# Editing a minibinder against the cell wall hydrolase CwlJ

The binder covers a patch of the bacterial cell wall hydrolase CwlJ where aromatic side chains from strands and loops lie among charged and polar ones. It is a helical minibinder of 71 residues that meets this surface with its first helix, third helix and C-terminal tail.

Target sequence: MYRGEKMSRIAYNQREVDLLARLIRAEAVGEGDEGMLLVGNVVVNRVAAQCDVFRDVTSITEAIYQKNAFAGVESPLFQGPANTKEKELAQKTIEYYRRSPATYALWFKNPGTNVVCPEKFYGYLAGRFKSHCFYDPGEELRCDF

Starting binder: QNYDAYYILALKRVDFAIEEYGKNNPALRKTLEKLKKDLKKKVKAQGGKFSQKEFDDFLDKVKAAGVSVSA

This is the structural model for those sequences.
């Protein structure tokens, strides 16, 4: 017997699906569906992370509103309820979507389309998708997720 | 010495800012280098401890110098 909720990476509720959908819209709608999924992957990774820097981040809500976490919460694109497609993307990231270059990423940065990704930011460069550079934690942070 | 993860992140953030924004802005570089020096002195005096609140306060100082700290 299939049980869908035991397959999710993290706990969530329906308001948090809307909230995550709004954030990935605000951060990545210009990057297409895959770009939105990759940003969602980072948010979910922070909730799942087993290291001190995200220890107090135990929900999608806490991850999104953590001080200085995501500039997208200040964007007009964060306002208003998410549409059906945006919620489907958020749901995928909560349940199963986990792909390179965001597989282990805890940070991302948009340096601009024509700018080479910095090798370091808060972490170490894992890869690029369109305008976003994704960064993994170093071993010194002892993250597990 | 076992340093708190928040100190490690603070160092990475200010080093990034020095490298990316301070290269062509001597006044900003000087400000950021001072913030880094003060950070290291404080954490050494605290035996490697650095709380989330202290990290947030440090990022506020970096932001006040004119450098984005989000993402």
């Amino acid at each position: 017997m299939y049980r869908g909720e035991k397959m999710s990476r993290i706990a969530y509720n329906q308001r948090e699906v809307d909230l995550l959908a709004r954030l990935i819209r605000a951060e990545a709608v210009g990057e297409g569906d895959e770009g939105m999924l990759l940003v969602g992957n980072v948010v979910v990774n922070r909730v799942a992370a087993q290291c001190d820097v995200f220890r107090d981040v135990t929900s999608i809500t806490e991850a999104i509103y953590q001080k200085n976490a995501f500039a997208g919460v200040e964007s007009p694109l964060f306002q208003g309820p998410a549409n059906t497609k945006e919620k489907e993307l958020a749901q995928k990231t909560i349940e199963y979507y986990r792909r390179s270059p965001a597989t282990y990423a805890l940070w991302f940065k948009n340096p601009g389309t024509n700018v080479v990704c910095p090798e370091k930011f808060y972490g170490y460069l894992a890869g690029r998708f369109k305008s976003h550079c994704f960064y993994d934690p170093g071993e010194e942070l002892r993250c597990d997720f | 010495q076992n340093y708190d993860a928040y100190y490690i992140l603070a160092l990475k953030r200010v080093d990034f800012a020095i490298e990316e924004y301070g290269k062509n802005n001597p006044a900003l570089r000087k400000t950021l280098e001072k913030l880094k020096k003060d950070l290291k002195k404080k954490v050494k005096a605290q035996g490697g401890k650095f709380s989330q609140k202290e990290f947030d306060d440090f990022l506020d100082k970096v932001k006040a110098a004119g450098v984005s700290v989000s993402a």

All structures and binding effects here come from calculation, not experiment. Each candidate is compared with the parent, the best design so far. Residues belong to the binder unless marked as the target's.

## 1. S70V and A71S

Problem: In the tail, S70 rests on target N68, while A71 lies against target F121 and hydrogen-bonds through its backbone to target R46, A69 and F108. What do S70V and A71S do?

Solution: The pair is predicted to be neutral, so the parent stays. V70 meets target F70 and A71, and S71 hydrogen-bonds to target R46 and A69, apparently an even trade.

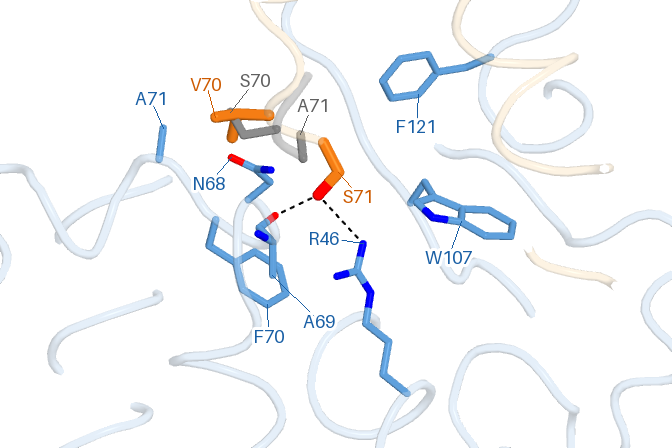
S70V and A71S near target R46, N68, A69 and F70, with old side chains gray, new ones orange and target residues blue. These views use one predicted model apiece and draw its polar contacts as dashes; only those that persist from model to model count as bonds in the text.

## 2. F16R

Problem: F16, in the first helix, sits against target K109, P118 and F121. How does F16R fare?

Solution: It is strongly disfavored by the calculation and dropped. No reliable placement emerges, perhaps because arginine gives up ring packing and brings positive charge near target K109.

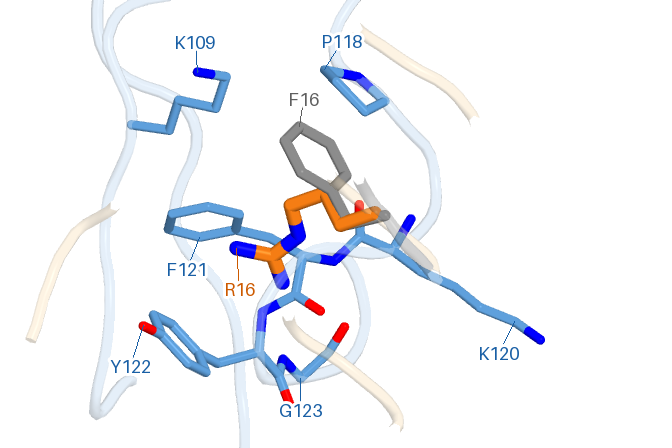
F16R, laid onto the parent's pose, beside target K109, P118 and F121.

## 3. L9I and R13K

Problem: In the first helix, L9 contacts target V53, W107 and Y122, and R13 leans on that same tyrosine. What follows from L9I with R13K?

Solution: The predicted effect is strongly negative, and neither is kept. The binding mode becomes uncertain, and the two edits cannot be judged separately here.

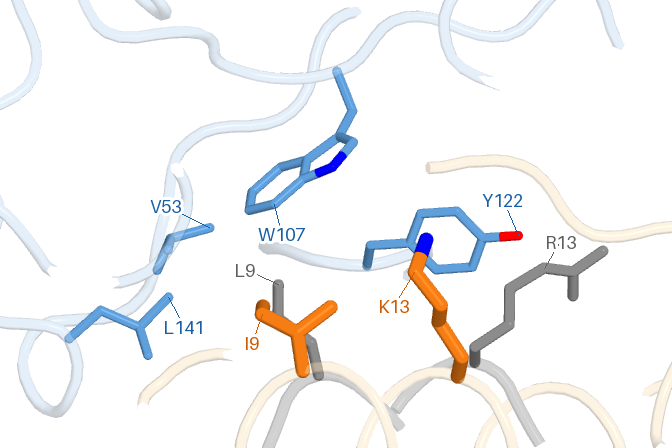
L9I and R13K with target V53, W107 and Y122.

## 4. Y6A and Q52N

Problem: Y6 in the first helix covers target V53, and Q52 in the third grazes target D56 and Q66. What about Y6A with Q52N?

Solution: This candidate is inferior by the score and is set aside. Its position on the target is unclear; losing the ring's cover of the valine is one possible cause.

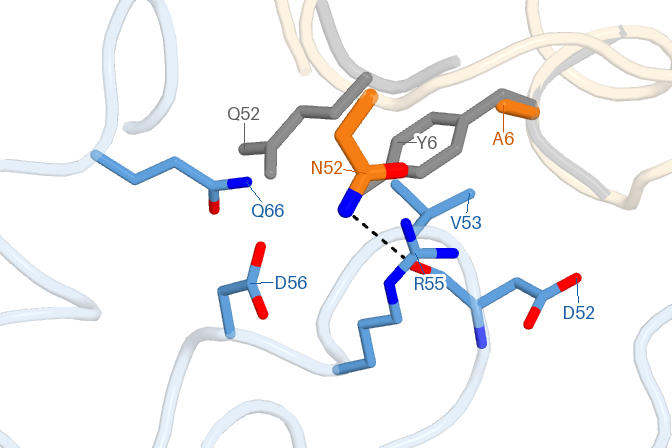
Y6A and Q52N near target V53, D56 and Q66.

## 5. R13K and F16Q

Problem: R13 touches target Y122, and F16 touches target K109, P118 and F121. How do R13K and F16Q fare together?

Solution: The candidate is expected to be a much weaker binder and is discarded. It has no dependable pose. Glutamine probably suits this greasy site poorly, though R13K may contribute.

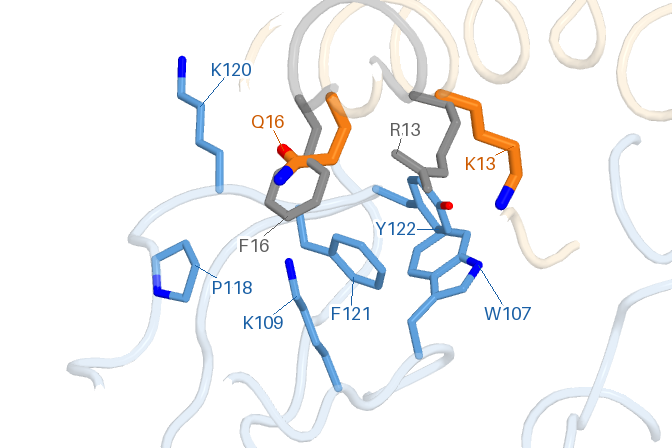
R13K and F16Q with target K109, P118, F121 and Y122.

## 6. F16I

Problem: What happens when F16I puts a branched hydrophobe in place of the ring against target K109, P118 and F121?

Solution: The edit is predicted to be deleterious, so F16 stays. Docking is again uncertain, suggesting that the flat ring matters beyond its hydrophobicity.

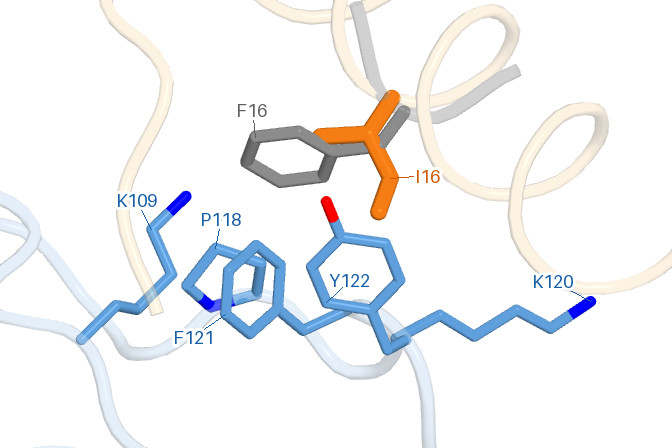
F16I beside target K109, P118 and F121.

## 7. L59A

Problem: L59, in the third helix, only brushes target N68 and Y122. What does L59A change?

Solution: The predicted effect is negligible, and the parent stands. A59 still skims target N68. Elsewhere, D4 gains a salt bridge to target R55 while K12 loses its hydrogen bond to target Y124, among shifts that may cancel.

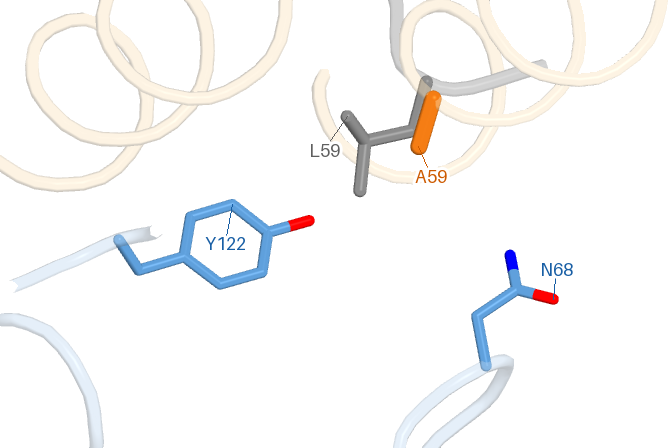
L59A near target N68 and Y122.

## 8. K12N

Problem: K12, in the first helix, lies on target Y122, hydrogen-bonds to target Y124 and forms a salt bridge with target E140. What is the effect of K12N?

Solution: It is strongly favored by the calculation and becomes the parent. N12 gives up the salt bridge, keeps both tyrosine contacts and adds a hydrogen bond to the backbone of target Y122. D15 now pairs with target K120, and F55 reaches target Y122. The short amide probably fits this loop's edge more precisely than a flexible lysine.

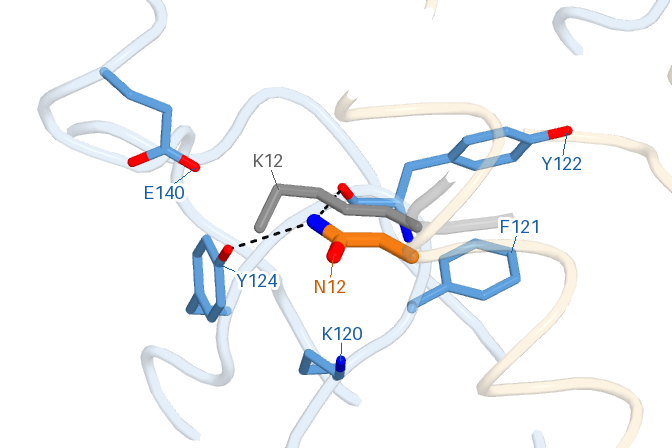
K12N with target K120, Y122, Y124 and E140.

## 9. A5S and D15E

Problem: In the first helix, A5 lightly touches target V53 and L141, and D15 pairs with target K120. What do A5S and D15E bring?

Solution: The pair is predicted to be beneficial, and both are carried forward. S5 remains peripheral, E15 keeps the salt bridge, and N12 now also contacts target K120, although F55 leaves target Y122. Glutamate's longer reach may help, but neither edit is tested alone.

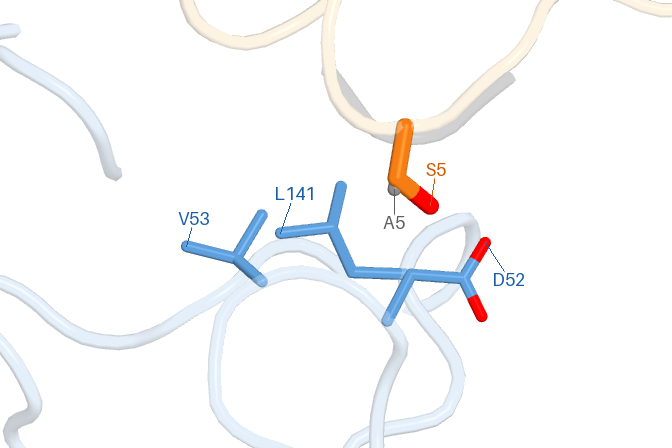
A5S near target D52, V53 and L141.

## 10. I8R

Problem: I8, in the first helix, rests against target E140 and L141. How does I8R compare?

Solution: It is level by the score and is not adopted. R8 touches the glutamate without a salt bridge and loses the leucine, while F55 regains target Y122. The site seems tolerant.

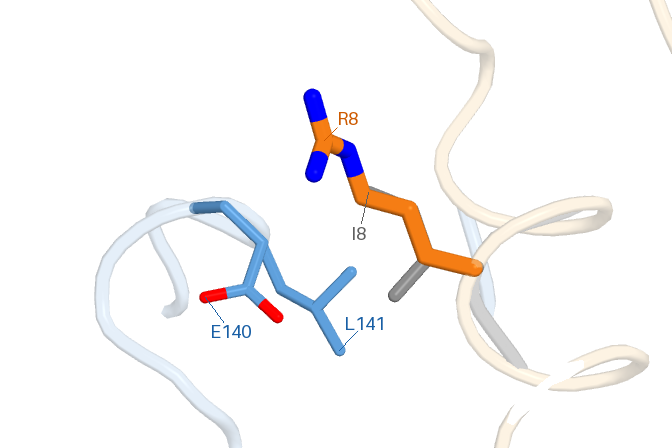
I8R beside target E140 and L141.

## 11. N12L and E20S

Problem: N12 contacts target K120 and hydrogen-bonds to target Y122 and Y124, while E20, further along the helix, meets target P118. What results from N12L with E20S?

Solution: The predicted effect is strongly negative, and the parent remains. L12 only skims the site, S20 makes no lasting contact, and E15 loses its salt bridge. Leucine's inability to form the amide's hydrogen bonds is a likely cause, though E20S may share responsibility.

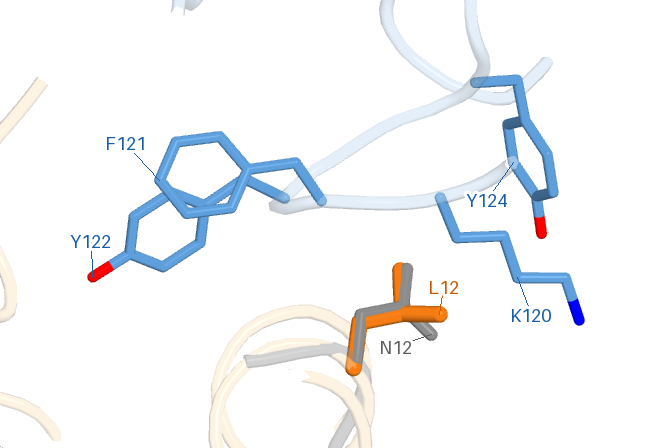
N12L with target K120, F121, Y122 and Y124.

## 12. L59M

Problem: L59 sits at the fringe of target N68 and Y122. What does L59M do?

Solution: It is disfavored by the calculation and left behind. M59 settles against target Y122, so the contacts do not explain the decline.

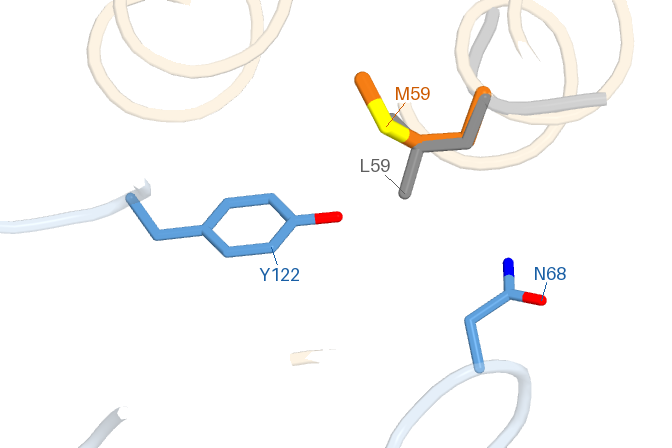
L59M near target N68 and Y122.

## 13. N12A and N25D

Problem: N12 hydrogen-bonds to target Y122 and Y124, whereas loop residue N25 has no persistent target partner. How do N12A and N25D fare?

Solution: This candidate is far inferior by the score and is rejected. It cannot be placed reliably. Removing the amide is the likelier cause, though the edit is not isolated.

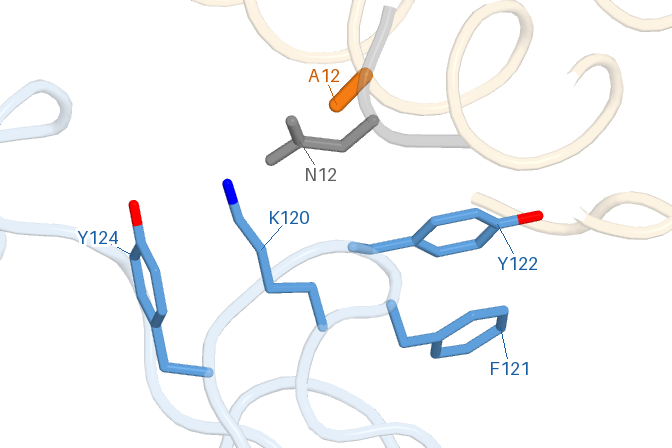
N12A with target K120, Y122 and Y124.

## 14. L9I and K63A

Problem: L9 now contacts target V53, W107, Y122 and L141, while K63 in the third helix grazes target N68. What comes of L9I with K63A?

Solution: The pair is predicted to be neutral and is not retained. I9 keeps all of leucine's partners, A63 loses touch, and F55 and L59 close onto target Y122. This points toward R13K as the trouble in candidate 3, although the parent has since changed.

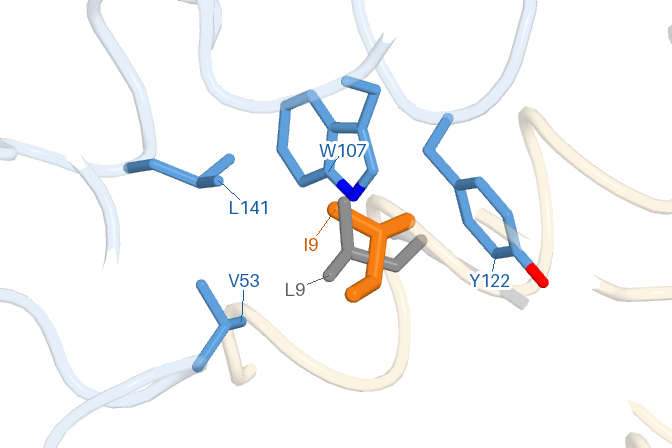
L9I among target V53, W107, Y122 and L141.

## 15. Y6V and L9Y

Problem: Y6 covers target V53, and L9 sits among target V53, W107, Y122 and L141. What happens with Y6V and L9Y?

Solution: A much weaker binder is expected, so both are dropped. V6 shifts to target D52. Y9 hydrogen-bonds to target W107 but loses target L141, and N12 loses its bond to target Y124. The bulky ring may displace the helix, or valine may cover too little.

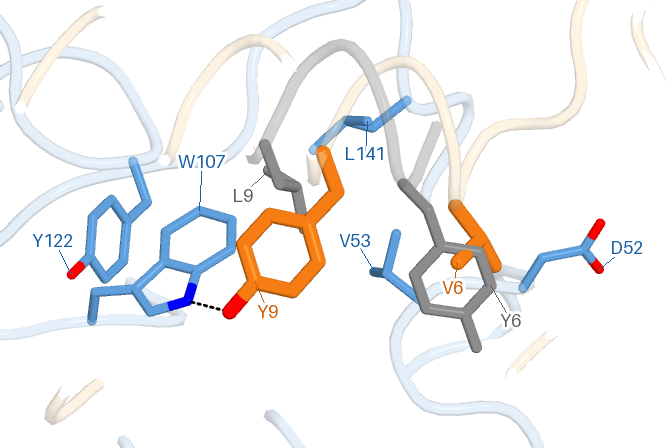
Y6V and L9Y with target D52, V53, W107 and Y122.

## 16. Y21D

Problem: Y21, in the first helix, hydrogen-bonds to target K109. What is the effect of Y21D?

Solution: The edit is favored by the calculation and gives the new parent. D21 has no stable target contact, while F55 returns to target Y122. Negative charge may ease repulsion between R13 and target K109, but no direct contact shows this.

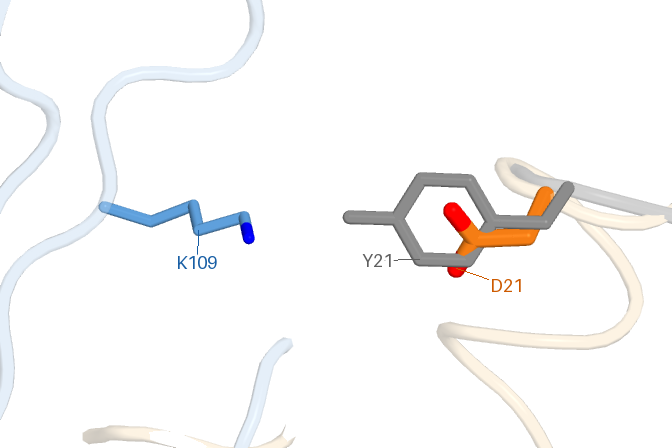
Y21D near target K109.

## 17. S68D

Problem: Tail residue S68 just reaches target K109. How does S68D fare?

Solution: It is predicted to be neutral, leaving the parent in place. D68 only brushes target A71 and K109, probably too loosely for its charge to matter.

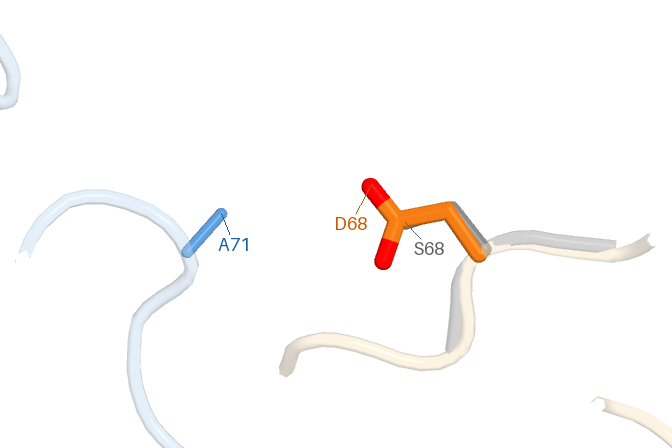
S68D near target A71.

## 18. Y6W

Problem: Y6 lies over target V53. What does Y6W change?

Solution: The calculation shows no clear preference, and Y6 stays. W6 covers the same valine, so either ring appears sufficient.

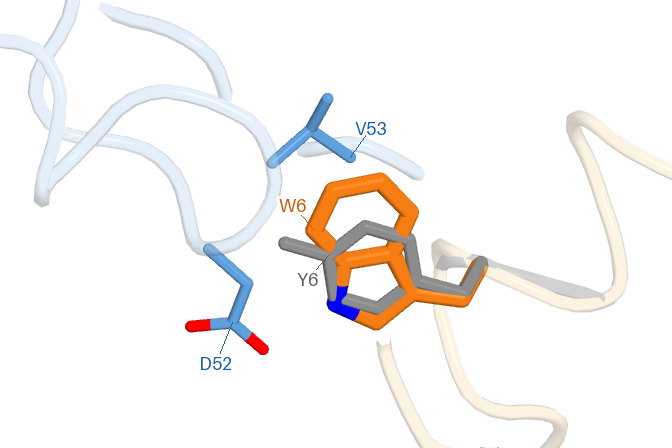
Y6W beside target D52 and V53.

## The final design and what CwlJ asks of a binder

The best design is candidate 16, carrying A5S, K12N, D15E and Y21D. It is expected to be a much stronger binder than the start, and its interface is modelled with confidence.

Final binder: QNYDSYYILALNRVEFAIEEDGKNNPALRKTLEKLKKDLKKKVKAQGGKFSQKEFDDFLDKVKAAGVSVSA

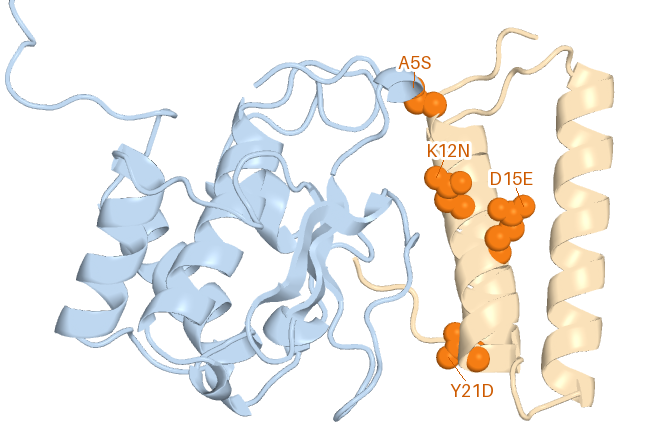
The final complex, with the target pale blue, the binder pale orange and side chains that differ from the start as orange spheres.

The predictions favor a first helix that grips the target's loop around F121 and Y122. They prefer asparagine at 12, hydrogen-bonding to target Y122 and Y124, and phenylalanine at 16, against target K109, P118 and F121. Leucine or isoleucine suits position 9, an aromatic ring suits 6, and arginine is the safer choice at 13. Glutamate at 15 pairs with target K120, and aspartate is preferred to tyrosine at 21.

D60 adds a salt bridge to target K67, and the tail attaches largely through its backbone. Positions 8, 68, 70 and 71 tolerate the edits tried.

The calculations argue against replacing F16 or putting methionine at 59. Less certainly, since these edits come in pairs, they also discourage a nonpolar residue at 12, lysine at 13, tyrosine at 9 and a small side chain at 6.